Designing a minibinder against a DUF968 domain-containing protein

The most distinctive residue of this site on the DUF968 domain-containing protein is a lysine that reaches out from a helix and hydrogen-bonds to the backbone of the 92-residue starting binder. Nothing here rests on measurement: every structure and every effect on binding is predicted.

Target sequence: MGGNLANSKAESDYMSAVASLGCIACRKMGYEGTPAEIHHIGNRTMGKRSSNYDTIPLCPIHHRTGPDAVHMNKKVFEAQFGTELELLKETVELLKIWRDSFV

Starting binder: MTLEELFYEILKELGLSDKLISILYSYFSEKAKKEGVSLDKDEISVGEFLMILLDAVAEVAKEYPDDEEIQDFKYDINNGNYIAKIIDKHMQ

This is the structural model for those sequences.
Amino acid sequence: MGGNLANSKAESDYMSAVASLGCIACRKMGYEGTPAEIHHIGNRTMGKRSSNYDTIPLCPIHHRTGPDAVHMNKKVFEAQFGTELELLKETVELLKIWRDSFV
Amino acid sequence: MTLEELFYEILKELGLSDKLISILYSYFSEKAKKEGVSLDKDEISVGEFLMILLDAVAEVAKEYPDDEEIQDFKYDINNGNYIAKIIDKHMQ
Repeated sequence: MGGNLANSKAESDYMSAVASLGCIACRKMGYEGTPAEIHHIGNRTMGKRSSNYDTIPLCPIHHRTGPDAVHMNKKVFEAQFGTELELLKETVELLKIWRDSFV
Repeated sequence: MTLEELFYEILKELGLSDKLISILYSYFSEKAKKEGVSLDKDEISVGEFLMILLDAVAEVAKEYPDDEEIQDFKYDINNGNYIAKIIDKHMQ
């Protein structure tokens, strides 16, 4: 395993930027800016270092606790909001727009 | 297989010419090096691949503003959600 005691600065900066986008599920419902936490999507093998770049922003309700949360019912979550891979692509696109707005 | 060969396979499935894929890979590899992203197919994630690919497409489209193939691809990749699935399929 390529185990890490801590994330690199680049990884931490990336995940902070992802979280700053706000919950991607709420955004698809028309609500921008909902405070989000980091969800690692399930397309990785154990021990891959770069899994911190396979992250999407979800509020606690859509991440962990709500009836349509990805951790509670992934099929319902994906039916409503798109697959985790689709949301990853949307997250990356939003990051590029966000970066371009501040440069 | 190498990341370069993987890159060609993915973009060939998306219907790009060999010439454009070669140009895009040149930009992709340079961007990955600048950002500290691994050029090893077993280390690069789908998210990193997407991040660098979108940057490379934007740069090539800017350098070749009259090339219909890159302009069409830039439009398709920005508006299509299937790209990550195709990338993930080839990285498995």

That lysine is target K89, and it meets the backbone of binder I77, N78 and G80. Binder helix 3 lays V46, L50 and L54 along target L88, K89, V92 and K96, while binder S45 and G47 hydrogen-bond to target D54 in a loop. Binder helix 5 covers target L85 and E86. Each variant is built on the best design so far, called the reference, and compared with it.

1. Predicted affinity with D88N shows no real departure from the reference. In helix 5, binder D88 hydrogen-bonds to target N43 and rests against target L85. The asparagine cannot be placed reliably, so its contacts are unknown, but the tie suggests that the negative charge is dispensable. D88 stays.

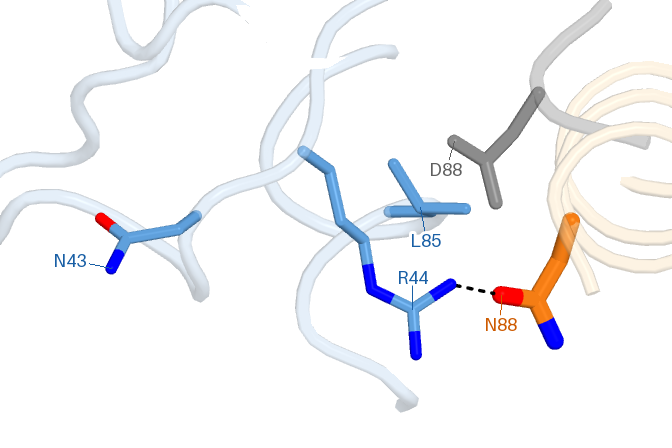
D88N beside target N43, R44 and L85, with the old side chain in gray, the new one in orange and target residues in blue. Throughout, dashed lines are the polar contacts of just the one model drawn; only those that persist from model to model count as bonds in the text.

2. Binding after E48Q is predicted to be far better than that of the reference. This helix 3 residue lies against target Y53 before and after, and binder M51 gains contact with target V92. Glutamine keeps the shape of glutamate without the charge, which probably suits a spot close to the acidic target D54. E48Q is carried forward.

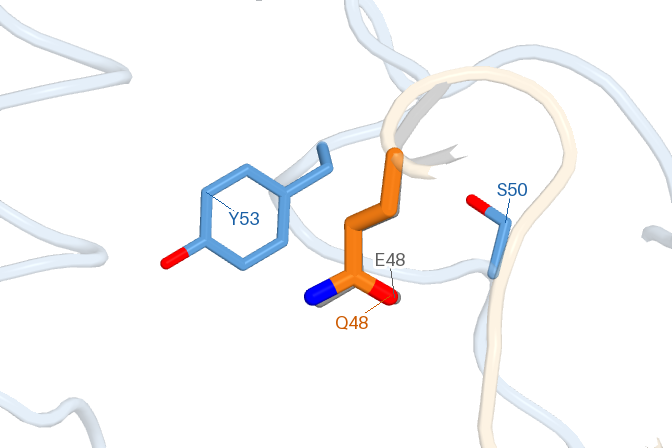
E48Q with target S50 and Y53.

3. The N78S+A84I variant shows better computed binding. In helix 4, serine keeps the backbone hydrogen bond to target K89. In helix 5, alanine reaches only target L85, whereas isoleucine also meets target L88 and K89. Binder L50 loses target L88, and binder N81 loses a hydrogen bond to target E90. Extra hydrophobic burial is a plausible cause, though the two substitutions cannot be separated here. Both join the reference.

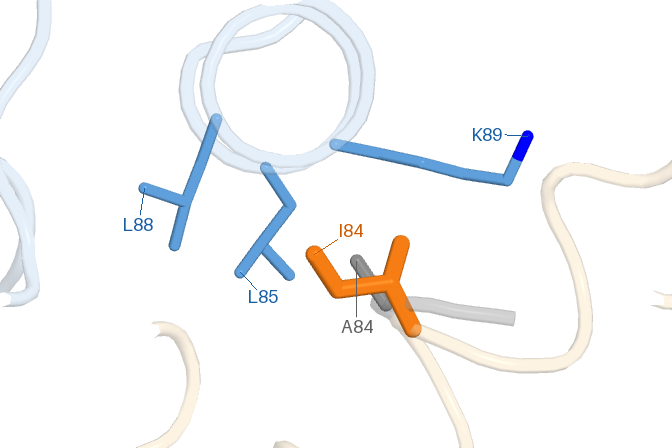
A84I with target L85, L88 and K89.

4. Against the reference, N81V is predicted to lose on binding. Either side chain sits against target E86 from the start of helix 5, but with valine the neighboring binder G80 loses its backbone hydrogen bond to target K89. A polar residue may better suit the glutamate and support the adjoining loop. N81 stays.

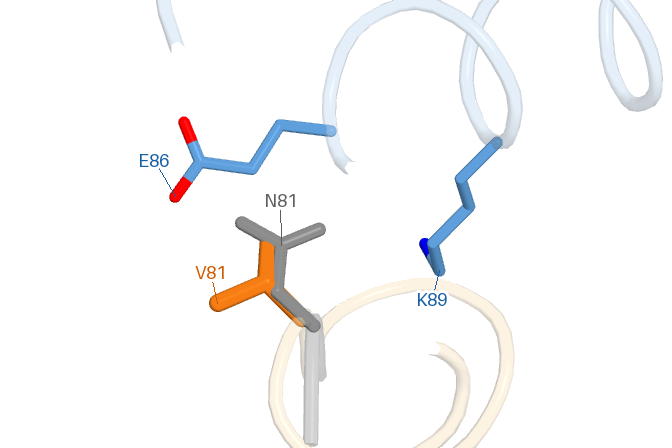
N81V with target E86 and K89.

5. In terms of modelled binding, V46A+Q48R is a large step backward. Binder V46 nestles against target L88, while alanine only grazes target D54, and binder I84 loses target L88 as well. Arginine keeps the glutamine's contact with target Y53. Uncovering the leucine could explain the drop, but the arginine's size or charge may contribute. Neither is kept.

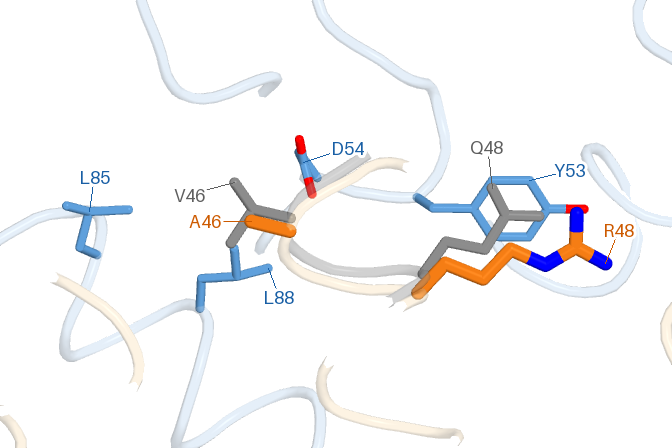
V46A+Q48R with target Y53, D54, L85 and L88.

6. Predicted affinity with L50V declines sharply from the reference. From helix 3, leucine spans target K89 and V92, while the shorter valine reaches only V92. A hydrogen bond gained between binder D88 and target N43 does not make up the difference. The position seems to need leucine's reach, and valine is also a poorer helix former. L50 stays.

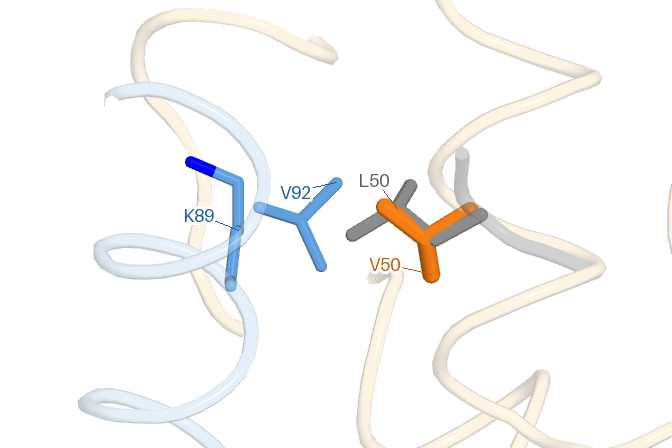
L50V with target K89 and V92.

7. Binding after L54W is expected to be far worse than that of the reference. In helix 3, leucine leans on target K96, and tryptophan adds target E93. Binder D42 also gains a salt bridge to target K48. However, binder G80 loses its hydrogen bond to target K89 and binder I84 loses target L88, which suggests that the bulky ring shifts the fit elsewhere. L54 stays.

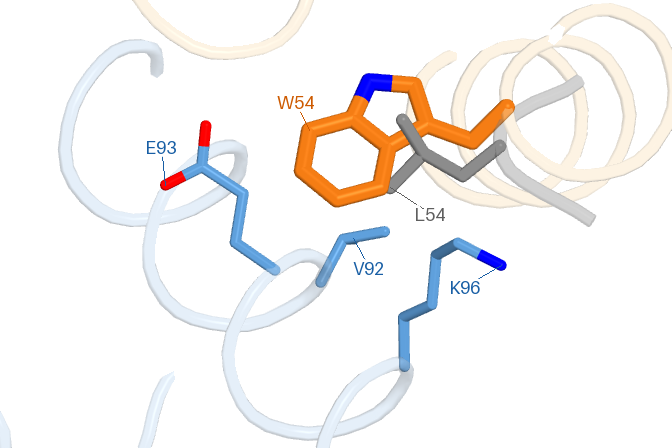
L54W with target V92, E93 and K96.

8. The V46L+Q48G variant shows much poorer predicted binding. The original helix 3 residues contact target L88 and Y53, respectively, but the placement of both replacements is too uncertain for contacts to explain the result. Glycine could weaken the helix and uncover the tyrosine, or leucine could fit badly. The pair is dropped.

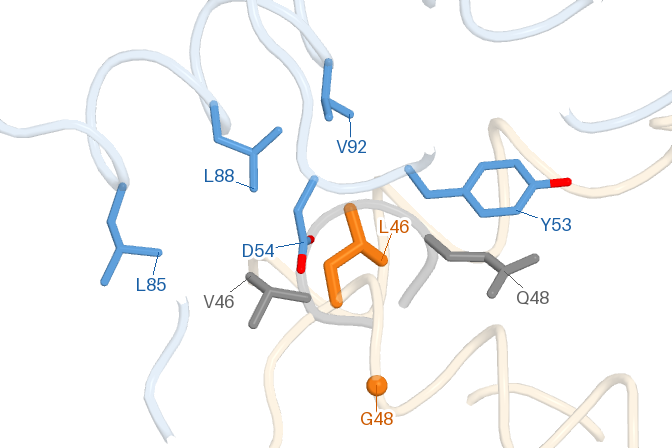
V46L+Q48G with target Y53, D54, L85, L88 and V92.

9. Against the reference, S45G+F49Y loses heavily on computed binding. Binder S45, in the loop before helix 3, hydrogen-bonds to target D54, whereas glycine merely brushes target R44, S51, Y53 and D54. Binder position 49 has no lasting target contact with either ring. Binder D42 and Q92 gain polar contacts with target K48. The missing serine hydroxyl is the obvious suspect, although tyrosine could disturb the binder's own fold. Neither is kept.

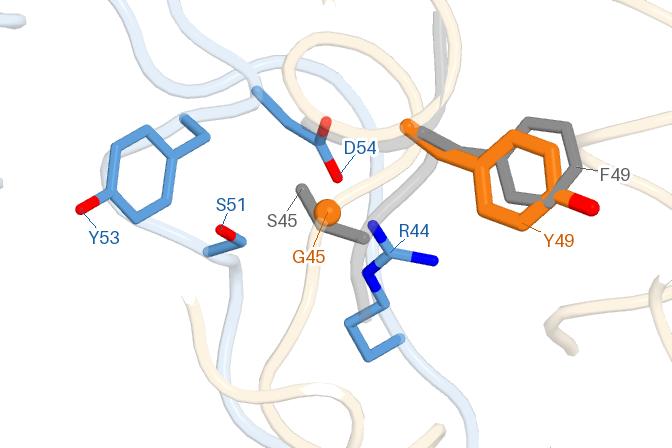
S45G+F49Y with target R44, S51, Y53 and D54.

10. In terms of predicted binding, G80S is an improvement over the reference. This residue, in the loop between helices 4 and 5, makes the same backbone hydrogen bond to target K89 either way, so the contacts do not explain the gain. Serine is less flexible than glycine and may steady the loop. G80S is carried forward.

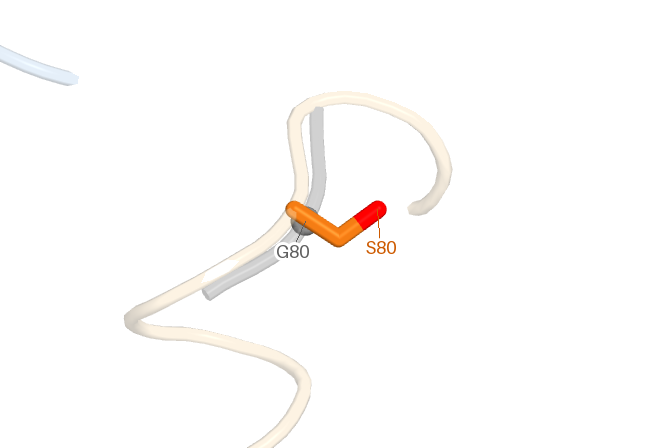
G80S, with no target residue close enough to be drawn.

11. Modelled affinity with G47V falls far below the reference. Near the start of helix 3, valine keeps glycine's backbone hydrogen bond to target D54 and presses against target Y14, Y53, D54, L88 and V92. Meanwhile, binder S45 loses its bond to target D54 and binder V46 loses target L88. The added contacts probably reflect crowding where glycine allows a close approach. G47 stays.

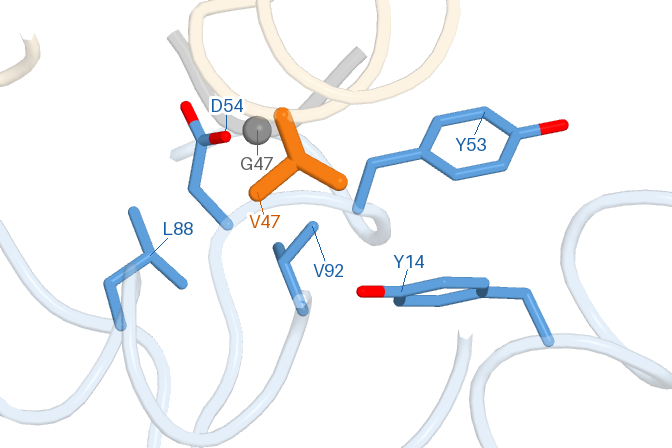
G47V with target Y14, Y53, D54, L88 and V92.

12. Binding after S45N is predicted to be far worse than that of the reference. The loop serine now hydrogen-bonds to target S51 and D54, and asparagine holds only S51. Binder I84 loses target L88, although binder M51 and I83 pick up target V92 and K89, respectively. As in variant 9, a large decline accompanies loss of the bond to target D54, pointing to a need for a small hydroxyl side chain. S45 stays.

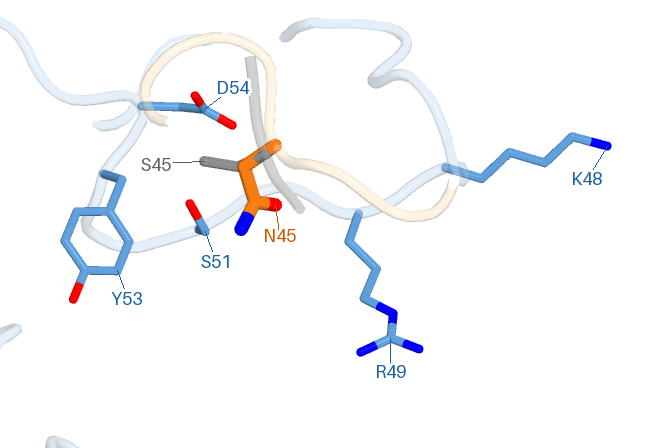
S45N with target K48, R49, S51, Y53 and D54.

13. The K85Y variant shows better modelled binding. From helix 5, lysine hardly reaches target E86. Tyrosine hydrogen-bonds to target T83 and E86 and lies against target L85 and E86. Binder I83 gains target K89, while binder I84 loses target L88. A ring with a polar tip appears well matched to this partly hydrophobic, partly polar patch. K85Y joins the reference.

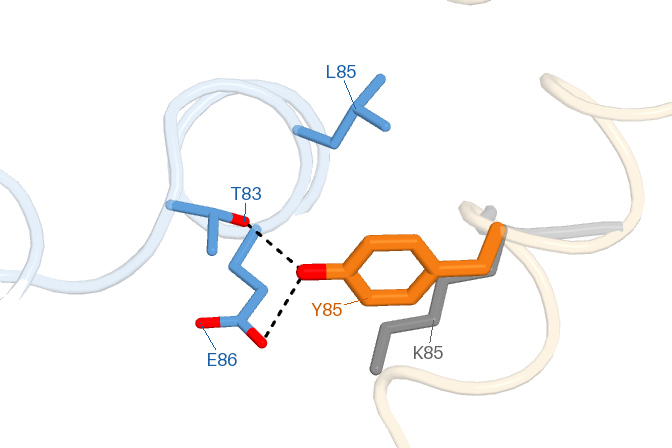
K85Y with target T83, L85 and E86.

14. Against the reference, D88R is expected to lose on binding. Both helix 5 side chains touch target L85, so the contacts offer no explanation. Since neutral asparagine is tolerated in variant 1, the trouble may be arginine's bulk or its positive charge near target R44. D88 stays.

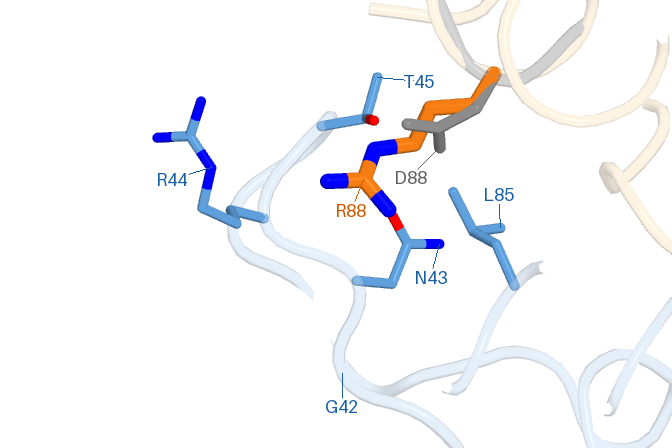
D88R with target G42, N43, R44, T45 and L85.

15. In terms of computed binding, A58D+N81T is neither a gain nor a loss. In helix 3, alanine just skims target K96, while aspartate forms a salt bridge with it but sits near the like-charged target D100. In helix 5, threonine keeps the asparagine's contact with target E86. The substitutions could each be neutral or could offset one another. The reference is unchanged.

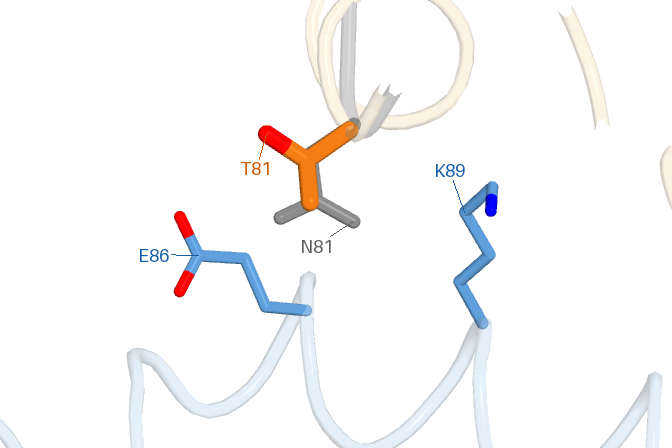
N81T with target E86 and K89.

16. Predicted affinity with I84S drops steeply from the reference. Isoleucine in helix 5 covers target L85 and K89, and serine retains only L85. A small polar group is presumably a poor partner for a leucine and the hydrocarbon stem of a lysine. This supports a role for A84I in variant 3 without settling what N78S adds. I84 stays.

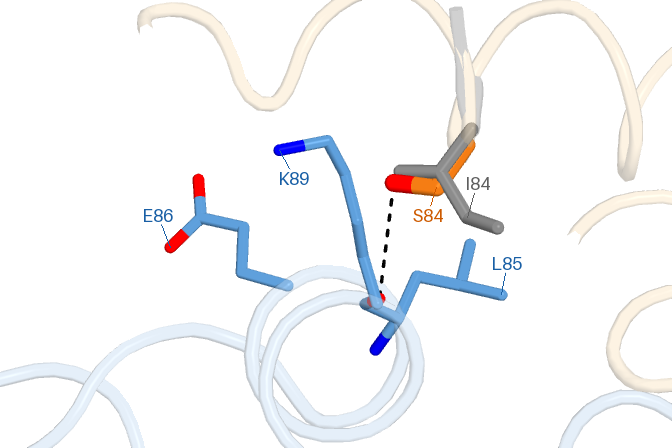
I84S with target L85, E86 and K89.

17. Binding after V46I is computed to be on par with the reference. Isoleucine preserves the helix 3 contact with target L88 and adds a backbone hydrogen bond to target D54, while binder D55 comes close to the like-charged target D100. The position seems to accept either beta-branched hydrophobic residue. V46 stays.

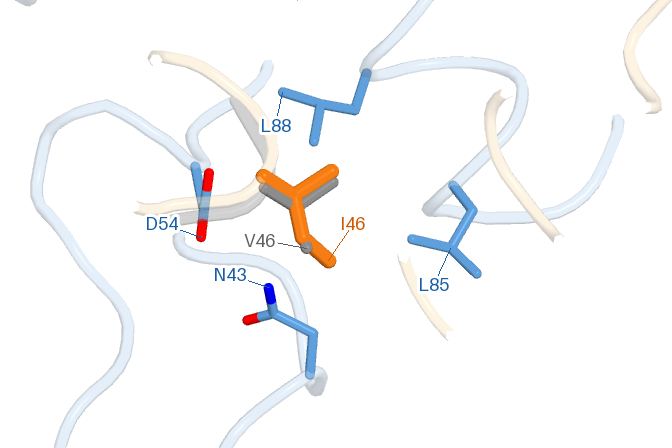
V46I with target N43, D54, L85 and L88.

18. The A58D variant shows essentially unchanged predicted binding. Alanine's glancing contact with target K96 becomes packing and a salt bridge, again close to target D100, so attraction and repulsion may cancel. This also implies that N81T is roughly neutral in variant 15. A58 stays.

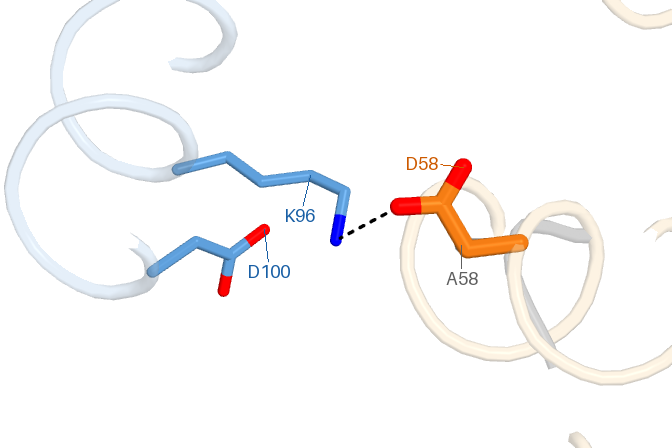
A58D with target K96 and D100.

The best design overall is variant 13, which carries E48Q+N78S+G80S+A84I+K85Y. It is predicted to bind far better than the starting binder, and its interface is modelled with confidence.

Final binder: MTLEELFYEILKELGLSDKLISILYSYFSEKAKKEGVSLDKDEISVGQFLMILLDAVAEVAKEYPDDEEIQDFKYDISNSNYIIYIIDKHMQ

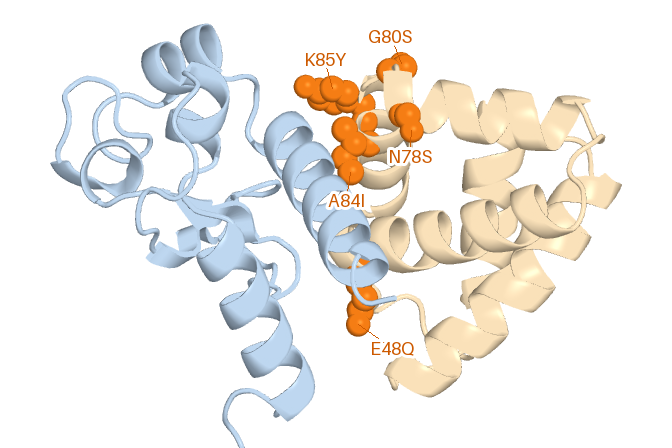
The final complex, with the target in pale blue, the binder in pale orange and side chains that differ from the start as orange spheres.

So what does this target want? Around target Y53 and D54, the predictions favor a close fit at the start of binder helix 3: serine at 45 to hydrogen-bond to target S51 and D54, glycine at 47 to leave room, and neutral glutamine over glutamate at 48. Along the target helix, they favor medium-sized hydrophobic side chains, with valine or isoleucine at binder 46 against target L88, leucine at binder 50 against target K89 and V92, and leucine at binder 54 against target E93 and K96.

Around target K89, the preferred binder offers backbone hydrogen bonds from I77 and S80, with serine ahead of glycine in that loop. Helix 5 does best with isoleucine at binder 84 over target L85 and K89, tyrosine at binder 85 reaching target T83 and E86, and a polar residue such as asparagine or threonine at binder 81.

The predictions argue against adding bulk at binder 45, 47 or 54, shortening 50 or 84, and placing valine at 81 or arginine at 88. A salt bridge to target K96 from binder 58, close to target D100, brings no predicted benefit. Judge any new contact by what it displaces, because every variant seen to lose a hydrogen bond to target D54 or K89 is predicted to bind worse.